Mutational analysis of a minibinder designed against amicyanin

Target, the bacterial copper protein amicyanin: MVRYSIVLLAALAGAVATPVASRPVAAQAAAAAPMVHISNFTFGPQVLKVKVGQTVTWVNDDDIPHTVVSGTNLFKSKVLDTGDRFSFTFTRAGAYGYFCSLHPHMTGKVLVSA

Starting design, a minibinder of 71 residues: DEIEEFLKMLAKKIRKEIARLKKNPNLPAVQLAYIKKVESMSDEELIEDIKKRYPPDVLERLFKKFKKKKQ

In silico complex, binder last:
């Protein structure tokens, strides 16, 4: 029974070969980047669920400028005029609240899971 | 005076959106607090709040867009 551990050791070395996450994840993240649209003084979706390593892009579709500012100072966009974008890559699981500093009633959240 | 007209237009836009948001019964407390604050402001007070929150370069860019739409 313990002799199976030799095969398991080779599997662990094979697990080292599973930098697989680096290859397909990078391609998949680029192709399927989640979006938050800013329109009518609203972040849509207001709550966005993503995985660790994903890049979220905010785009301002409003004719009024907006910002994307985290409650913990983790990210802070420049002022986004109409059509402008801001992106941030989430590397740690957690719940990340944010708001517009020009219009504090505008709030959103990104839920990042492992 | 064009700048005053612009600031009044911007204040009107903000008030209109706040009125729309109030139709949502599940607003977070932070949003409700800000809405109540704006509703208690005169137009002059709201314009001063806009000037404090908006960087001057942002206000200038938005004003330029406003002038272009008027031509």
């Amino acid at each position: 029974m313990v002799r199976y551990s030799i095969v398991l050791l080779a599997a662990l070395a094979g697990a080292v070969a599973t930098p697989v996450a680096s290859r397909p994840v990078a391609a998949q993240a680029a192709a399927a980047a989640p979006m938050v649209h800013i329109s009518n003084f609203t972040f849509g979706p207001q709550v966005l669920k993503v995985k660790v390593g994903q890049t979220v892009t905010w785009v301002n579709d409003d004719d009024i400028p907006h910002t994307v500012v985290s409650g913990t100072n983790l990210f802070k966009s420049k002022v986004l005029d109409t059509g402008d974008r801001f992106s941030f890559t989430f590397t740690r699981a957690g719940a990340y609240g944010y708001f517009c500093s020009l219009h504090p009633h505008m709030t959103g959240k990104v839920l990042v899971s492992a | 005076d064009e700048i005053e007209e612009f600031l009044k237009m911007l204040a009107k836009k903000i008030r209109k959106e706040i009125a729309r948001l109030k139709k949502n019964p599940n607003l977070p407390a932070v949003q409700l607090a800000y809405i109540k604050k704006v509703e208690s402001m005169s137009d002059e007070e709201l314009i001063e709040d806009i000037k404090k929150r908006y960087p001057p370069d942002v206000l200038e860019r938005l004003f330029k867009k406003f002038k272009k739409k008027k031509q």

The site lay mostly on loops of the target. It comprised the stretch from Ser39 to Thr42, including Phe41; the acidic run Asp61 to Asp63, followed by Ile64 and Pro65; Val79 and Asp81; and the loop from Leu102 to His105. All structures and binding changes described here were computed, and none was measured experimentally.

In the starting design, Lys13, Glu17, Arg20 and Leu21 met the target from the binder's first helix, Gln31 and Tyr34 from the second, and Arg53 from the third. Tyr54 did so from the following loop, and Val58, Arg61 and Leu62 from the fourth helix. Each trial was made on, and compared with, the best design up to that point, called the baseline.

Trial 1 introduced Y54F in the loop after the third helix, and the calculation disfavored it. Tyr54 had rested against target Leu102 and His103 and formed a hydrogen bond with His103. With phenylalanine, the binder could not be placed reliably. Because this mutation removed only the hydroxyl, the result suggested that the hydrogen bond helped to position the binder.

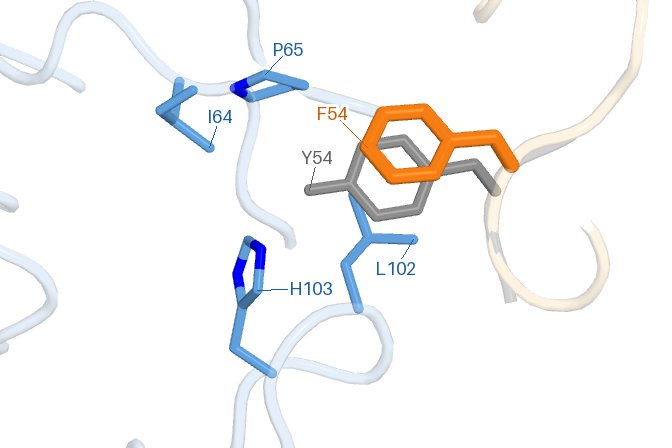
Y54F laid onto the earlier pose, with the old side chain gray, the new one orange, and target Ile64, Pro65, Leu102 and His103 blue. In every panel, a dashed line is a polar contact in that particular model; the text counts only contacts that most of the models share.

In trial 2, Y54V had a negative predicted effect. Valine is hydrophobic but short and branched, and could supply neither the hydrogen bond to target His103 nor a broad ring to lie against Leu102. No dependable binding arrangement emerged, and tyrosine was retained.

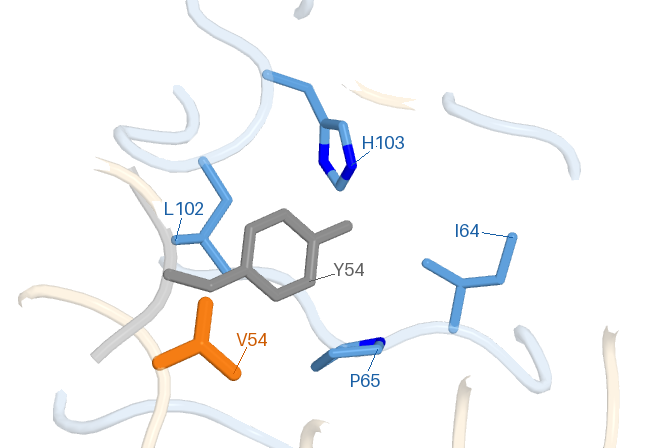
Y54V beside target Ile64, Pro65, Leu102 and His103.

Trial 3 made K65Y in the fourth helix, and the modelled interface deteriorated. Lys65 had only grazed target Asp81 and Thr82, yet the variant's position on the target was uncertain. A positive charge near Asp81 may have been useful even without close contact, since electrostatic attraction acts over a longer range than packing.

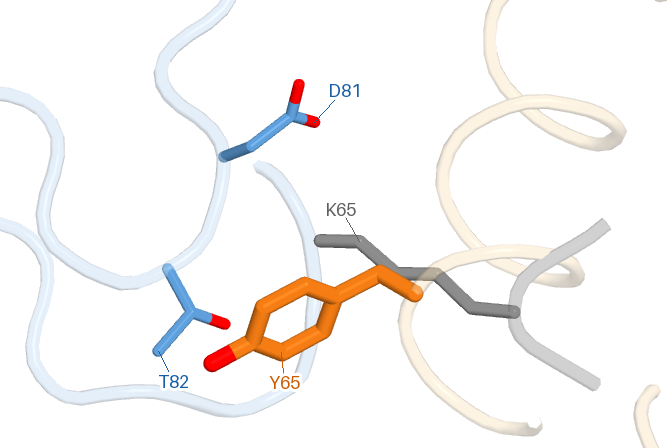
K65Y with target Asp81 and Thr82.

Trial 4, Q31I in the second helix, left the prediction essentially unchanged. Gln31 had lain against target His105 and hydrogen-bonded to its backbone. Isoleucine kept the packing without the bond, which implied that the bond was dispensable. The mutation was not carried forward.

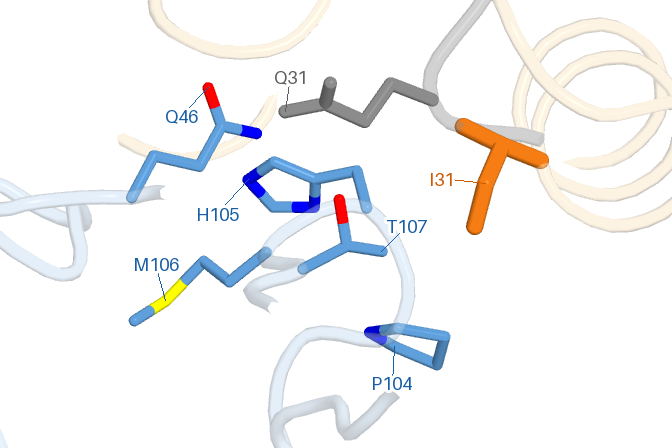
Q31I near target Gln46 and Pro104 to Thr107.

Q31R, in trial 5, was computed to be about neutral. Arginine preserved the hydrogen bond to the backbone of target His105 but gave up the packing. In this arrangement, position 31 appeared to tolerate quite different side chains, and the starting design remained the baseline.

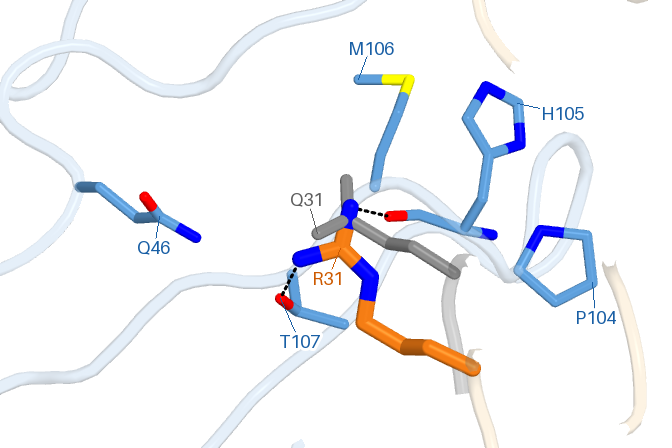
Q31R shown with target Gln46, Pro104, His105, Met106 and Thr107.

Trial 6 reversed a charge in the first helix with R20E, which was computed to be unfavorable. Arg20 had formed hydrogen bonds with target Thr42 and the backbone of Asn40, whereas the variant had no well-defined placement. Glutamate cannot donate hydrogen bonds as arginine does, and its charge may also have suited this acidic site poorly.

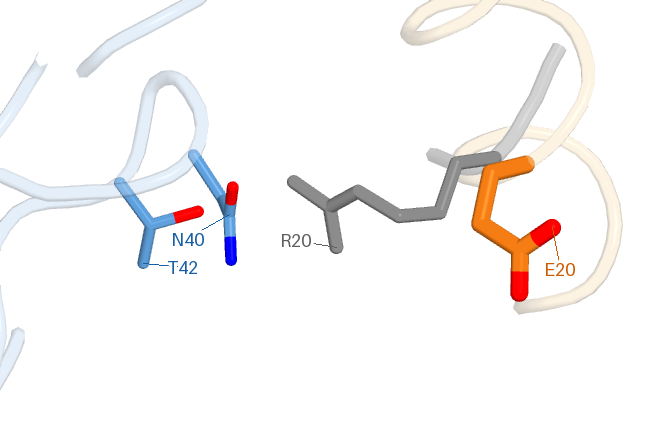
R20E laid onto the earlier pose, beside target Asn40 and Thr42.

Trial 7 tested Y54D in the binder's loop, and the predicted effect was negative. The tyrosine's contacts with target Leu102 and His103 gave way to an unreliable model of the complex. Aromatic, aliphatic and acidic replacements had now all been disfavored, consistent with a need for a hydroxyl held at the end of a ring.

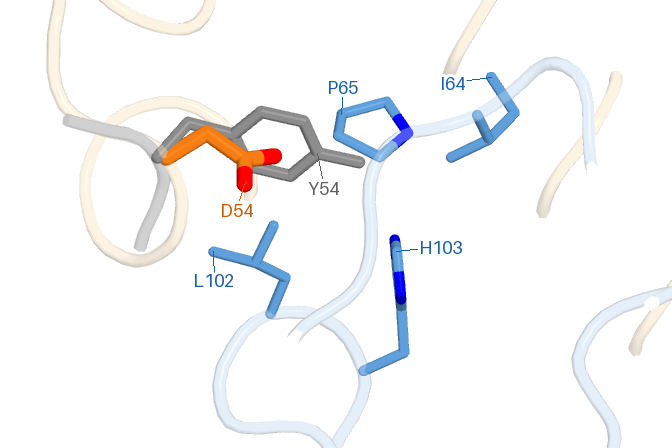
Y54D superimposed on the earlier pose, with target Ile64, Pro65, Leu102 and His103.

Trial 8 combined I14V and E17R in the first helix, and the modelled interface improved. Ile14 had only skimmed target Phe41 and His103, whereas Val14 sat against Phe41 and Ile64. Glu17 had simply leaned on target Phe41. Arg17 extended along Asn40, Phe41, Asp62 and Ile64, hydrogen-bonded to Asn40, and formed salt bridges with Asp62 and Asp63.

The binder also shifted. Its Lys13, Ile18 and Arg20 gained packing against target Asp63, Phe41 and Asn40, respectively. Binder Arg20 lost its hydrogen bond to Thr42, Leu21 its contact with His105, and Gln31 its bond to the His105 backbone. Pairing arginine with the acidic loop was a plausible source of the gain, but neither mutation was tested alone. Both entered the new baseline.

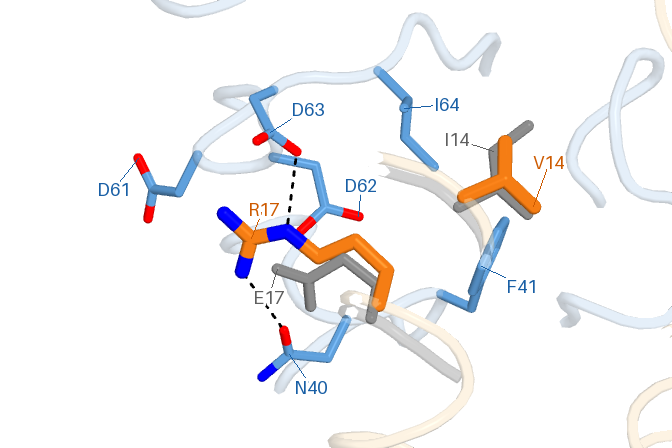
I14V and E17R, with the old binder laid onto the new pose, beside target Asn40, Phe41 and Asp61 to Ile64.

In trial 9, R17H was disfavored by the calculation. Histidine contacted target Phe41 and His105, hydrogen-bonding to His105 and the Phe41 backbone, but lacked the arginine's salt bridges to Asp62 and Asp63. Binder Lys13 exchanged its packing against Asp63 for a salt bridge, while Val14 lost contact with target Ile64 and Ile18 with Phe41. A shorter, mostly neutral side chain apparently could not replace the reach and charge of arginine.

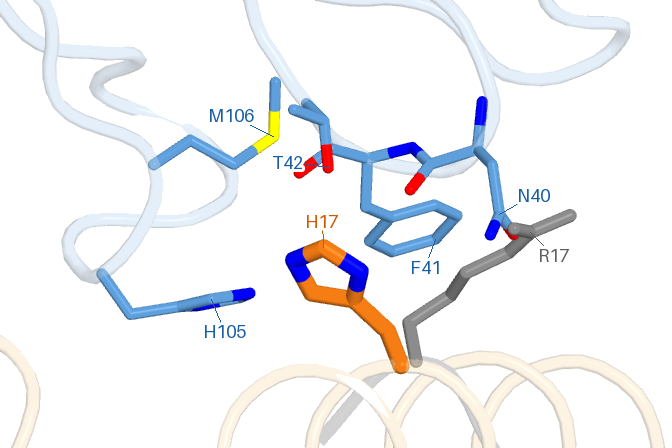
R17H, with the old binder laid onto the new pose, near target Asn40, Phe41, Thr42, His105 and Met106.

Trial 10 placed Q31M in the second helix, with a negative predicted effect. In the shifted baseline, Gln31 hydrogen-bonded to the backbone of target Phe41, and methionine replaced that bond with packing. Binder Lys13, Val14 and Arg17 also lost packing against target Asp63, Ile64 and Asn40, respectively. Given the earlier tolerance at position 31, the cost may have come from disturbing the first helix in this arrangement.

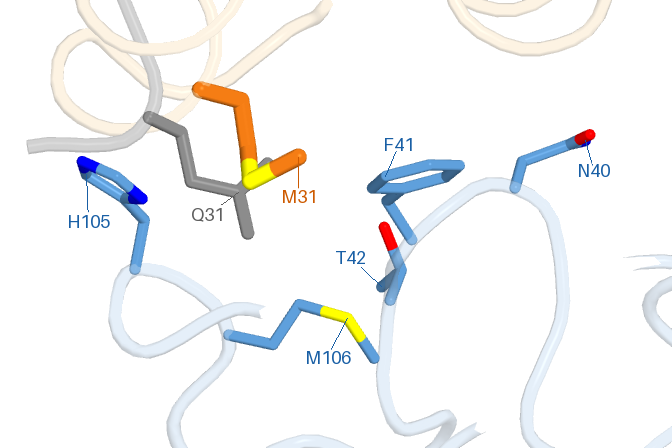
Q31M among target Asn40, Phe41, Thr42, His105 and Met106.

With L21Q in trial 11, the modelled interface deteriorated. Leu21, in the first helix, had made only marginal contact with target Asn40, Phe41 and Thr42. Glutamine packed against and hydrogen-bonded to target His105, binder Gln31 gained a bond to Thr107, and Lys13 traded packing for a salt bridge with Asp63. However, binder Val14 no longer lay against Ile64, nor Arg17 against Asp62. The new polar contacts seemingly did not compensate for a looser fit on that loop.

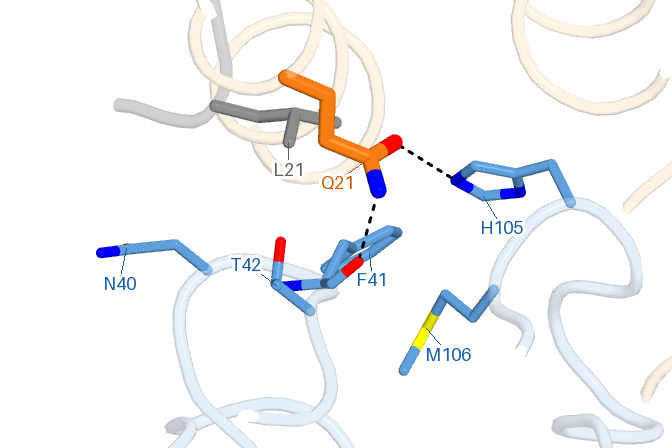
L21Q alongside target Asn40 to Thr42, His105 and Met106.

Trial 12, Y34H in the second helix, was computed to be unfavorable. Tyr34 had contacted both Phe41 and His105 of the target. Histidine stayed against His105 and added a hydrogen bond to it, but lost Phe41. Covering that hydrophobic ring was probably worth more than the added bond.

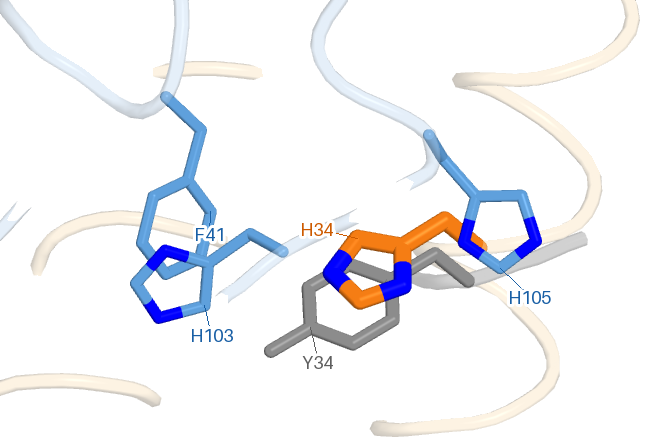
Y34H with target Phe41, His103 and His105.

Trial 13 introduced K13M in the first helix, and the calculation strongly disfavored it. Lys13 had lain against target Asp63, and the variant could not be positioned with confidence. Methionine is similarly long and flexible but uncharged, which pointed to the loss of positive charge beside the acidic loop.

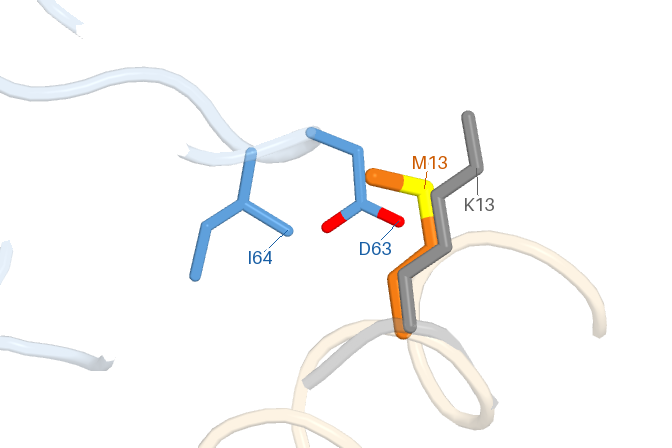
K13M laid onto the earlier pose, next to target Asp63 and Ile64.

K13L, in trial 14, had a large negative predicted effect. Replacing the lysine beside target Asp63 again left the binding geometry unresolved. Similar results from a branched and an unbranched hydrophobic residue supported the inference that charge mattered more than shape here.

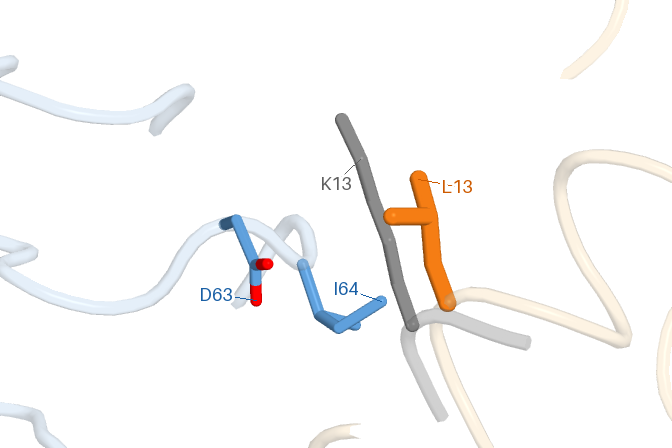
K13L with target Asp63 and Ile64.

Trial 15 made P28T in the loop between the first two helices, and it was favored by the calculation. Proline and threonine alike only brushed target Gln46, and binder Gln31 lost its hydrogen bond to the Phe41 backbone. The contacts did not explain the gain, although removing a rigid proline may have let the loop adjust. Thr28 joined the baseline.

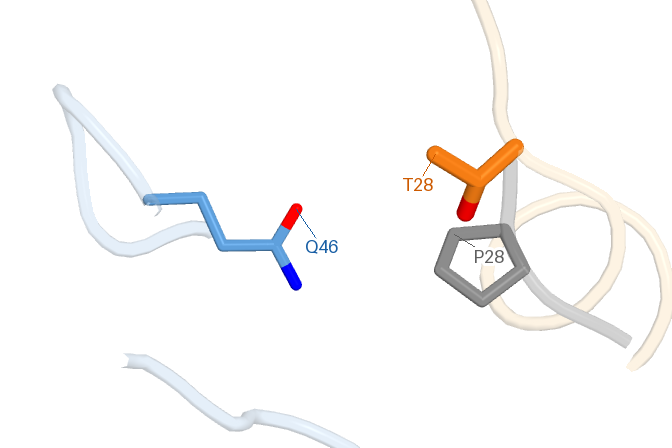
P28T near target Gln46.

In trial 16, P55I caused the modelled interface to deteriorate sharply. Pro55, in the loop before the fourth helix, had rested on target Leu102, whereas isoleucine made no consistent contact with the target. Besides its own packing, the proline may have held the backbone in a shape that presented the neighboring Tyr54. It was retained.

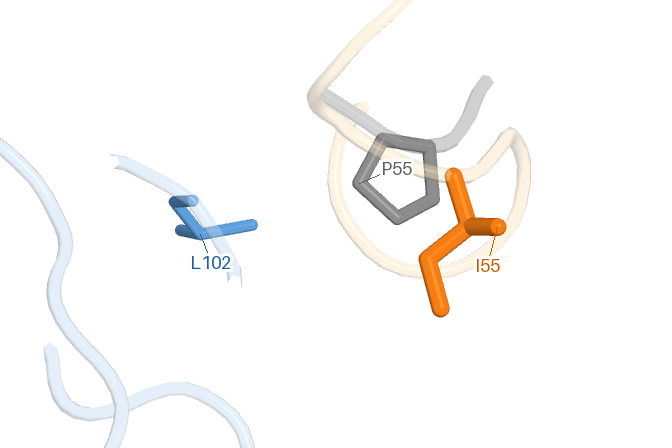
P55I beside target Leu102.

Trial 17 introduced L10F in the first helix, which was computed to be highly favorable. Leu10 had made no persistent contact with the target, but phenylalanine reached Ile64 and Pro65. Binder Arg53 gained packing against target Leu102, while Lys13 lost a contact with Ile64. The larger ring probably covered a nonpolar patch that leucine had left exposed, and the mutation was kept.

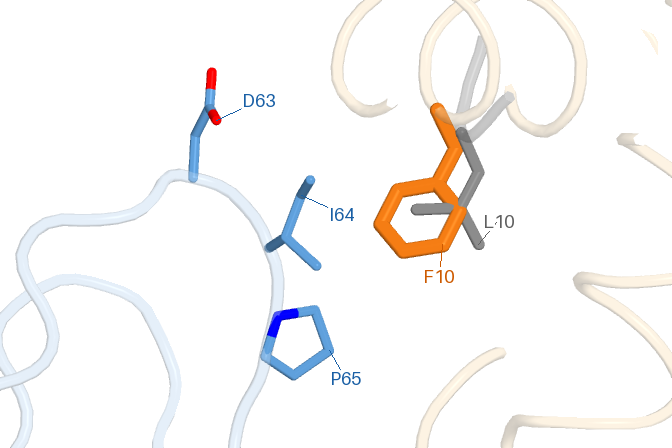
L10F with target Asp63, Ile64 and Pro65.

The best design overall carried L10F, I14V, E17R and P28T. The calculation favored it over the starting design by a wide margin, and its interface was predicted with confidence.

Final design: DEIEEFLKMFAKKVRKRIARLKKNPNLTAVQLAYIKKVESMSDEELIEDIKKRYPPDVLERLFKKFKKKKQ

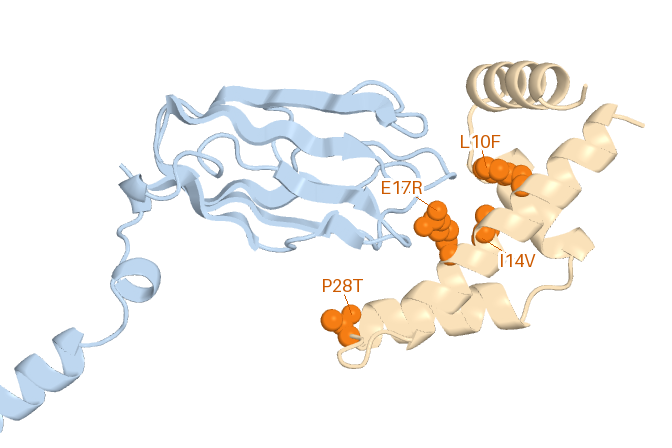
The final complex, with the target pale blue, the binder pale orange, and side chains that differ from the start as orange spheres.

Taken together, the predictions favored a binder that met the target's aspartates with long, positively charged side chains. Binder Arg17 bridged to Asp62 and Asp63, and Lys13 lay against Asp63. In the final model, binder Lys16 also paired with Asp63, and Arg61 and Lys65 with Asp81, although positions 16 and 61 were never varied. On the nonpolar surfaces, the predictions favored aromatic rings: binder Phe10 over target Ile64 and Pro65, Tyr34 against Phe41, and Tyr54 against Pro65, Leu102 and His103, with a hydrogen bond to His103. Binder Val14 and Ile18 added hydrophobic packing around target Phe41. In the binder's loops, threonine was preferred to proline at position 28, and proline to isoleucine at 55.

The calculations argued against removing the positive charge at binder positions 13, 17 or 65, reversing it at 20, or replacing the tyrosines at 34 and 54. They also disfavored mutations that gained a hydrogen bond to target His105 while giving up packing against Phe41 or the loop from Asp62 to Ile64.